Side-chain chemistry of a minibinder against CTD kinase subunit gamma

A phenylalanine stands out on a helix of the target, the CID domain of Schizosaccharomyces pombe CTD kinase subunit gamma. The site runs from this ring across an isoleucine and a methionine to a neighbouring glutamate and lysine. The binder is a helical protein of 93 residues. All structures, and the effect of every swap, are inferred from computation rather than measured.

Target sequence: DPFEGRMTFLQLLGKLNASQFSQIKPAQFAIKHLDLEEDLYSCIWEELESGSFNTRVNIMYFVDTLCEMCLKNGLTGGYLNMISRDICKLVQNVAPIGAAGAANAPEVRKVLQSLHEKKVIDDNQYKDAMATVEAHE

Starting binder: MKKFSELSDDEKLNVLIIIASVLDEIKEEDGAEKEVEALRSGEDADAVSDSLVEKIAKRVENDPDFKEKLKLFVDEKAEINPSFEKTFKKFLN

The two are predicted to dock like this:
């Protein structure tokens, strides 16, 4: 049931902190329910857009772990495609121009480097996303 | 096994996935409730992860049913990503 899947996932996302362990259960849930992947991806954006700047950086950490867990499970489409497609928009939301967004910029750069090393984002996507972060200077 | 802090990012994630797979069992049956809470909060995560690995390894040594269930989990993951078997081997020593 998509509604129950969304509600459960939003609750799991609400418990995210900077600890990687906090990211395991929501990532496993997302991977377990591939039939809902578009709905669950939309939940990530709901939490991102409504959250504090600290919540947004925790979502960014989660995205990194979700991508790594997708790769560990041999999943090459779905979430990986949606995240890479939207990477610049994700960066703009987590580290927007302004003092509060600038505080998140170092962490966003770390995640972008990690996603690039995993080949989730290609060279052009990485370059564009890094330019978006650098716009704060 | 190496200390958790000395593991690669890939190995750390594999260890955390393994811990998560047996979390409820070790929390209730092996007295790891405080360690599980600390892991979730991120407090002393490296030391807590080391402690949980030690409890799991001891349980594997002393409980054949637990060992078999965990081995089946690891084997399933290793079919796709062989690093799980390598991590499990280091995890048990």
């Amino acid at each position: 049931d998509p509604f129950e899947g969304r509600m459960t996932f939003l609750q799991l996302l609400g418990k995210l902190n900077a600890s990687q362990f906090s990211q395991i259960k929501p990532a496993q849930f997302a991977i377990k329910h591939l039939d809902l992947e578009e709905d669950l991806y939309s939940c990530i954006w709901e939490e991102l857009e409504s959250g504090s700047f600290n919540t947004r950086v925790n979502i960014m950490y989660f995205v990194d772990t979700l991508c790594e867990m997708c790769l560990k499970n041999g999943l090459t489409g779905g979430y990986l495609n949606m995240i890479s497609r939207d990477i610049c928009k994700l960066v703009q939301n987590v580290a927007p121009i302004g003092a509060a967004g600038a505080a998140n910029a170092p962490e966003v750069r770390k995640v972008l480097q990690s996603l690039h090393e995993k080949k989730v984002i290609d060279d052009n996507q990485y370059k564009d996303a890094m330019a978006t972060v650098e716009a704060h200077e | 096994m190496k200390k958790f802090s000395e593991l690669s990012d890939d190995e750390k994630l594999n260890v955390l996935i393994i811990i998560a797979s047996v979390l409820d069992e070790i929390k209730e049956e092996d007295g790891a409730e405080k360690e599980v809470e600390a892991l979730r909060s991120g407090e002393d995560a490296d030391a807590v992860s080391d402690s949980l690995v030690e409890k799991i390894a001891k349980r594997v040594e002393n409980d054949p049913d637990f060992k078999e269930k965990l081995k089946l989990f690891v084997d399933e993951k290793a079919e796709i990503n062989p690093s799980f078997e390598k991590t499990f081997k280091k995890f048990l020593n």

Each variant is built on the current lead, initially the starting binder.

We begin with p.Asn81Asp, where a binder loop asparagine grazes target Lys72. In this variant, predicted recognition of the target is slightly poorer. Asp81 forms a salt bridge with that lysine, but binder Arg40 now lies near target Lys25, and their repulsion may offset the gain.

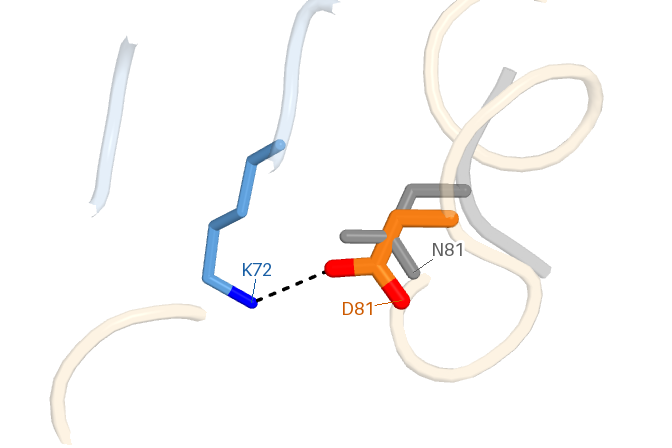
The p.Asn81Asp swap beside target Lys72, with the old side chain gray, the new one orange and the target blue. Each close-up shows one of several predicted models, with close polar atoms joined by dashes; the description keeps to bonds found in a majority of the models.

Next comes p.Leu39Val + p.Asn81Asp. Leu39, on binder helix 2, rests against target Phe21 and makes a backbone hydrogen bond to target Ser19. With both swaps in place, the binder is predicted to fall far below the current lead. No reliable placement on the target emerges. Since Asp81 alone costs little, valine is the likely cause, perhaps being too short to cover the ring.

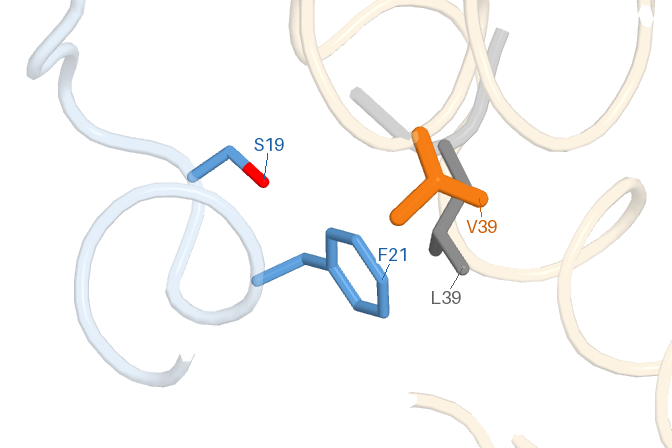
The p.Leu39Val swap with target Ser19 and Phe21.

In p.Arg40Gln + p.Asn81Asp, the outgoing helix 2 arginine touches target Phe21 and makes a backbone hydrogen bond to target Asn17. When this pair is introduced, the modelled complex is tighter, and both swaps are carried forward. Gln40 keeps those contacts, while Asp81 bridges to target Lys72. Comparison with Asp81 alone points to glutamine, probably because it removes the positive charge near target Lys25.

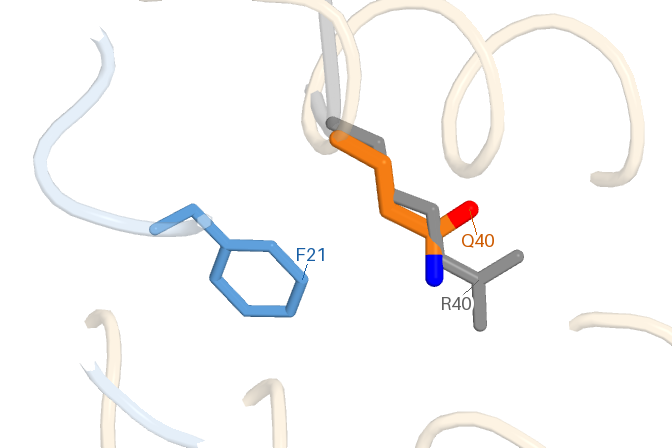
The p.Arg40Gln swap with target Phe21.

The swap p.Gln40Thr shortens that same neighbour of target Phe21. Following it, the complex shows essentially unchanged predicted binding, and glutamine stays. Thr40 loses the ring but keeps the backbone bond, suggesting that side-chain packing here is dispensable.

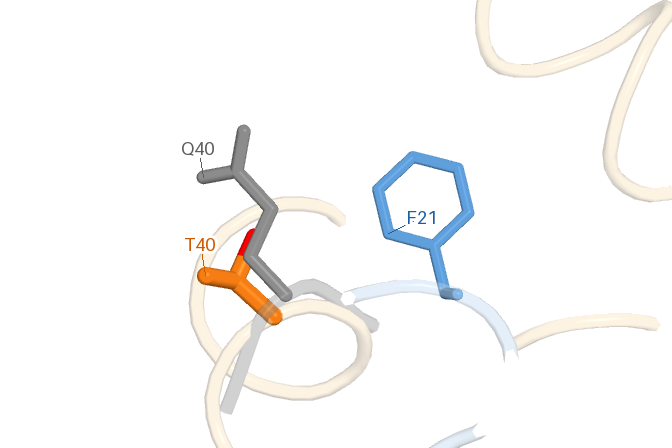
The p.Gln40Thr swap with target Phe21.

On binder helix 1, p.Asp10Ser replaces an aspartate that forms a salt bridge with target Lys72 but sits near target Glu68. In this variant, predicted recognition is better, and it becomes the current lead. Ser10 hydrogen-bonds to the lysine. Relief of repulsion from the glutamate apparently outweighs the lost salt bridge.

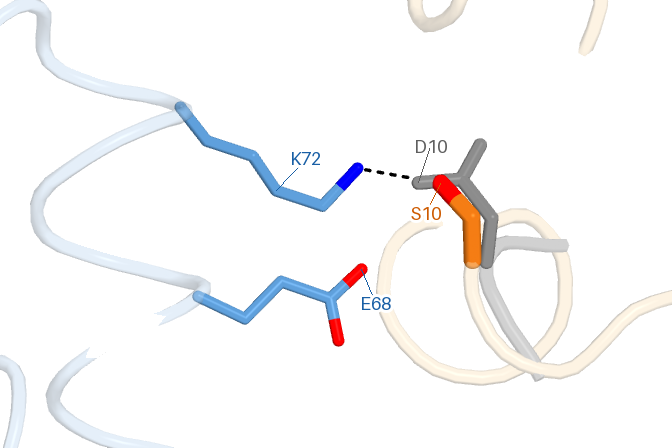
The p.Asp10Ser swap with target Glu68 and Lys72.

Consider p.Asn14Asp + p.Gln40Met. Asn14, on helix 1, hydrogen-bonds to target Lys72, while Gln40 meets target Asn17 and Phe21. With these in place, the binder is expected to underperform the current lead by a wide margin. Asp14 gains a salt bridge and Met40 reaches target Ser22 and Lys25, but binder Ser10 loses target Lys72 and binder Leu13 loses target Met69. Renewed negative charge on helix 1 may be responsible, though neither swap is tested alone.

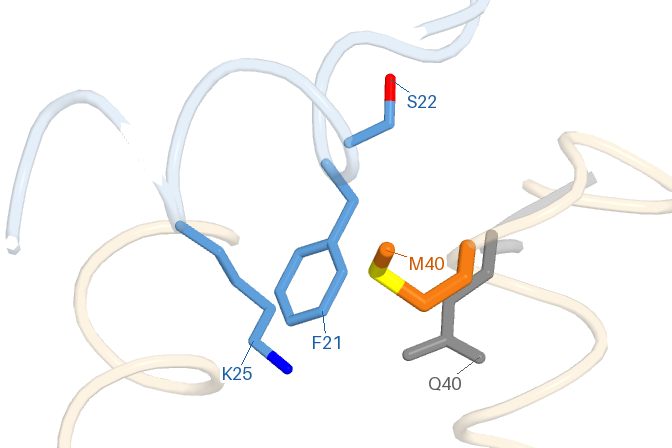
The p.Gln40Met swap with target Phe21, Ser22 and Lys25.

The swap p.Leu23Ala trims a helix 1 leucine lying against target Phe21. When it is introduced, the computed complex is tighter, and alanine is kept. Ala23 makes no lasting contact, but binder Leu13 gains target Gln20 and binder Gln40 gains target Ser22. Less bulk may let the neighbouring surfaces settle together.

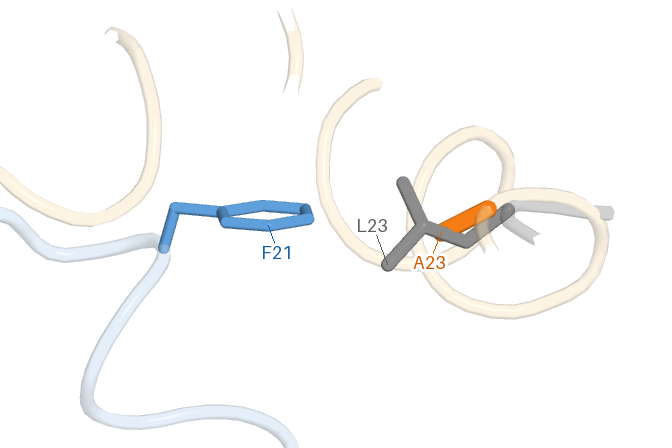
The p.Leu23Ala swap with target Phe21.

In p.Leu13Asn, the outgoing helix 1 leucine nestles among target Gln20, Ile24, Glu68, Met69 and Lys72. Following this swap, predicted binding is severely impaired. Asn13 offers only a hydrogen bond to target Gln20. A small polar amide presumably cannot replace leucine against this largely nonpolar patch.

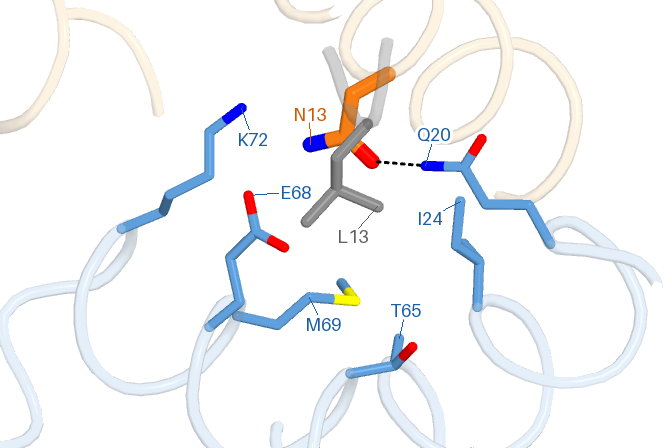
The p.Leu13Asn swap with target Gln20, Ile24, Thr65, Glu68, Met69 and Lys72.

The swap p.Ser10Trp puts a large ring where serine hydrogen-bonds to target Lys72. In this variant, predicted recognition is intact but no better, so serine stays. Trp10 lies against target Glu68, Leu71 and Lys72, with a backbone bond to the lysine, while binder Lys77 loses its hydrogen bond to target Asn73. Being uncharged may matter more here than size.

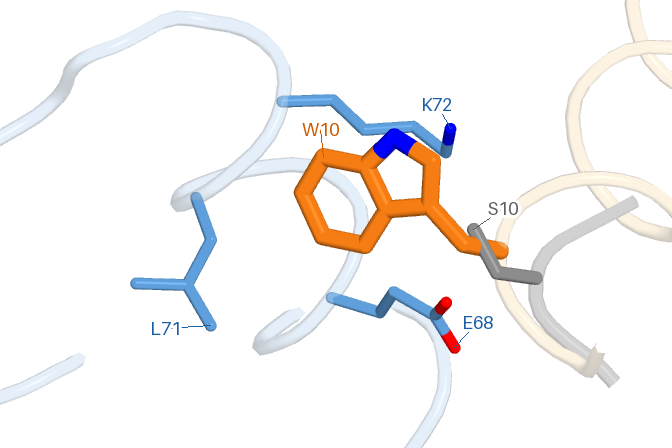
The p.Ser10Trp swap with target Glu68, Leu71 and Lys72.

With p.Gln40Leu we return to the glutamine touching target Phe21 and Ser22. With leucine in place, the binder is predicted to match the current lead, which is retained. Leu40 loses the serine contact but keeps the ring and the backbone bond to target Asn17, again suggesting a tolerant position.

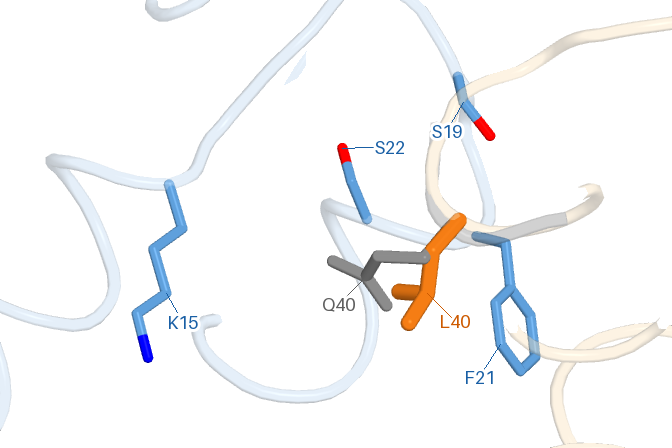
The p.Gln40Leu swap with target Lys15, Ser19, Phe21 and Ser22.

The pair p.Leu16Ile + p.Gln40Val changes that glutamine and a helix 1 leucine contacting target Gln20 and Phe21. When both are introduced, the modelled complex is far weaker. Ile16 trades target Gln20 for Ile24, Val40 keeps the backbone bond, binder Leu13 loses target Ile24, and binder Ile19 loses target Phe21. Both new residues branch at the beta carbon, which may disturb helical packing, but their effects cannot be separated.

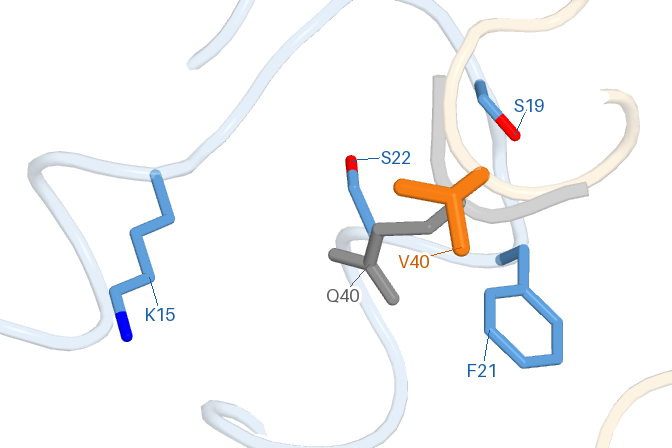
The p.Gln40Val swap with target Lys15, Ser19, Phe21 and Ser22.

The swap p.Ile17Phe enlarges a helix 1 residue seated on target Ile24 and Met69. Following it, the complex shows greatly impaired predicted binding. Phe17 keeps both partners and adds target Gln28, but binder Leu13 loses target Gln20 and Ile24. The ring may wedge that leucine out of position.

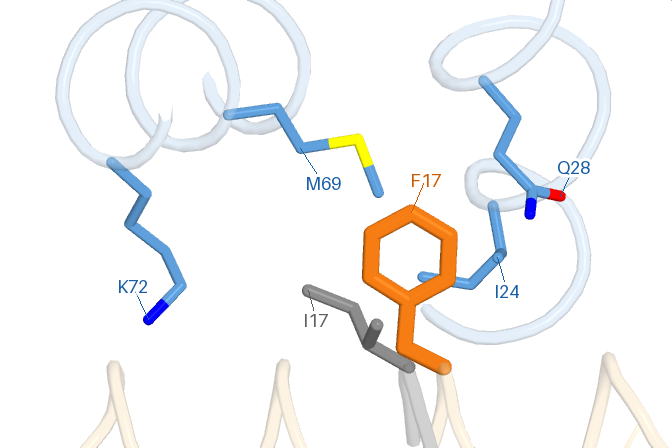
The p.Ile17Phe swap with target Ile24, Gln28, Met69 and Lys72.

On binder helix 5, p.Ser83Lys replaces a serine that only brushes target Lys72. In this variant, predicted recognition is poorer. Lys83 finds no stable partner, and binder Phe84 loses contact with the target lysine, plausibly because the positive charges repel.

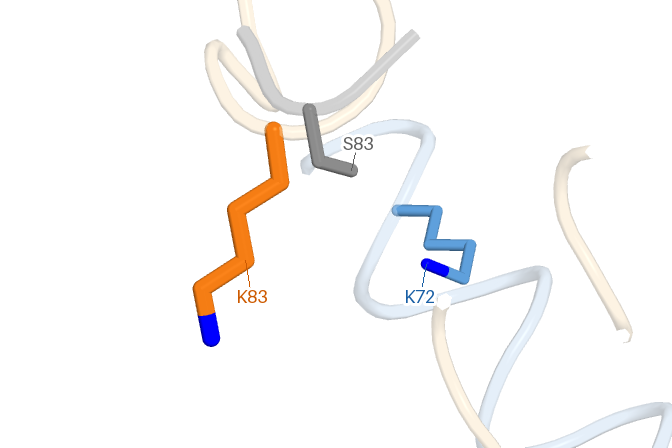
The p.Ser83Lys swap with target Lys72.

In p.Leu16Tyr + p.Asp24Ser, both on helix 1, the leucine touches target Gln20 and Phe21, while the aspartate has no regular target partner. With these in place, the binder is expected to roughly equal the current lead, and neither is kept. Ser24 stays unengaged, and Tyr16 adds target Ile24 as binder Leu13 loses target Gln20 and Ile24. Packing seems merely redistributed.

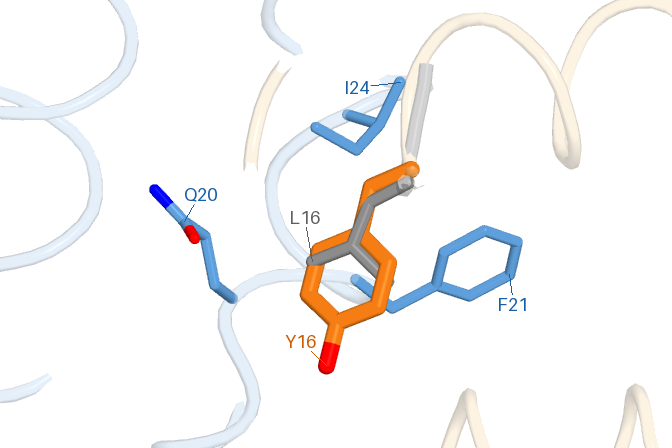
The p.Leu16Tyr swap with target Gln20, Phe21 and Ile24.

The swap p.Lys55Met alters a helix 3 lysine with no sustained target contact. When it is introduced, the computed complex is about as tight, and lysine stays. Met55 is also away from the target, which probably explains the indifference.

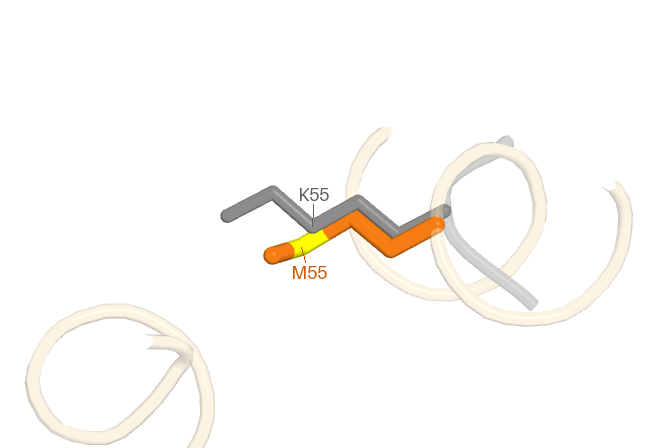
The p.Lys55Met swap, with no target residue near enough to draw.

On binder helix 4, p.Ile80Ala shrinks a residue touching target Lys72 and Asn73. Following it, predicted binding is essentially unchanged, and isoleucine stays. Ala80 still meets the asparagine, so bulk here appears unnecessary.

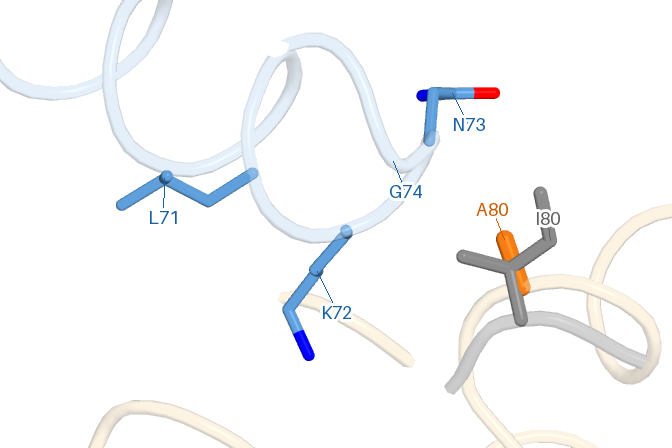
The p.Ile80Ala swap with target Leu71, Lys72, Asn73 and Gly74.

The best design overall carries p.Asp10Ser + p.Leu23Ala + p.Arg40Gln + p.Asn81Asp. Its interface is confidently modelled, and its predicted binding is far better than that of the starting binder.

Final binder: MKKFSELSDSEKLNVLIIIASVADEIKEEDGAEKEVEALQSGEDADAVSDSLVEKIAKRVENDPDFKEKLKLFVDEKAEIDPSFEKTFKKFLN

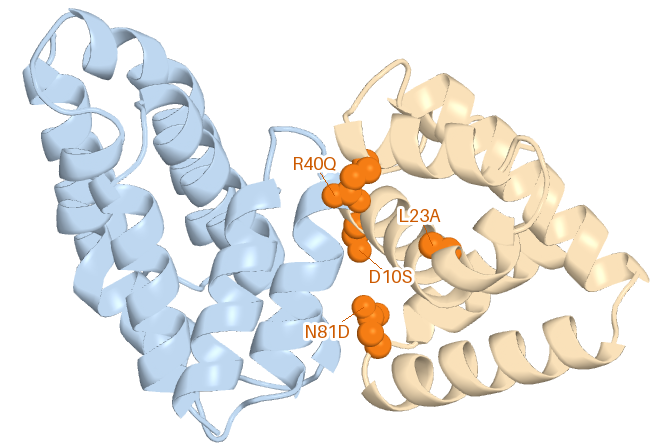
The final complex, with the target pale blue, the binder pale orange and the changed side chains as orange spheres.

The predictions favor a closely fitted hydrophobic centre: binder Leu13 and Ile17 over target Ile24 and Met69, and binder Leu16 and Leu39 against target Phe21. Around it they favor a small residue at binder position 23 and uncharged ones at 10 and 40. Target Lys72 is met by hydrogen bonds from binder Ser10 and Asn14, packing from binder Phe84, and a salt bridge from binder Asp81, which brings no predicted gain alone.

In the binder, they disfavor a small polar residue at 13, an aromatic ring at 17, valine at 39 and lysine at 83, as well as the combinations Asp14 with Met40 and Ile16 with Val40. Overall, they reward preserving the central fit and keeping like charges apart more than adding contacts.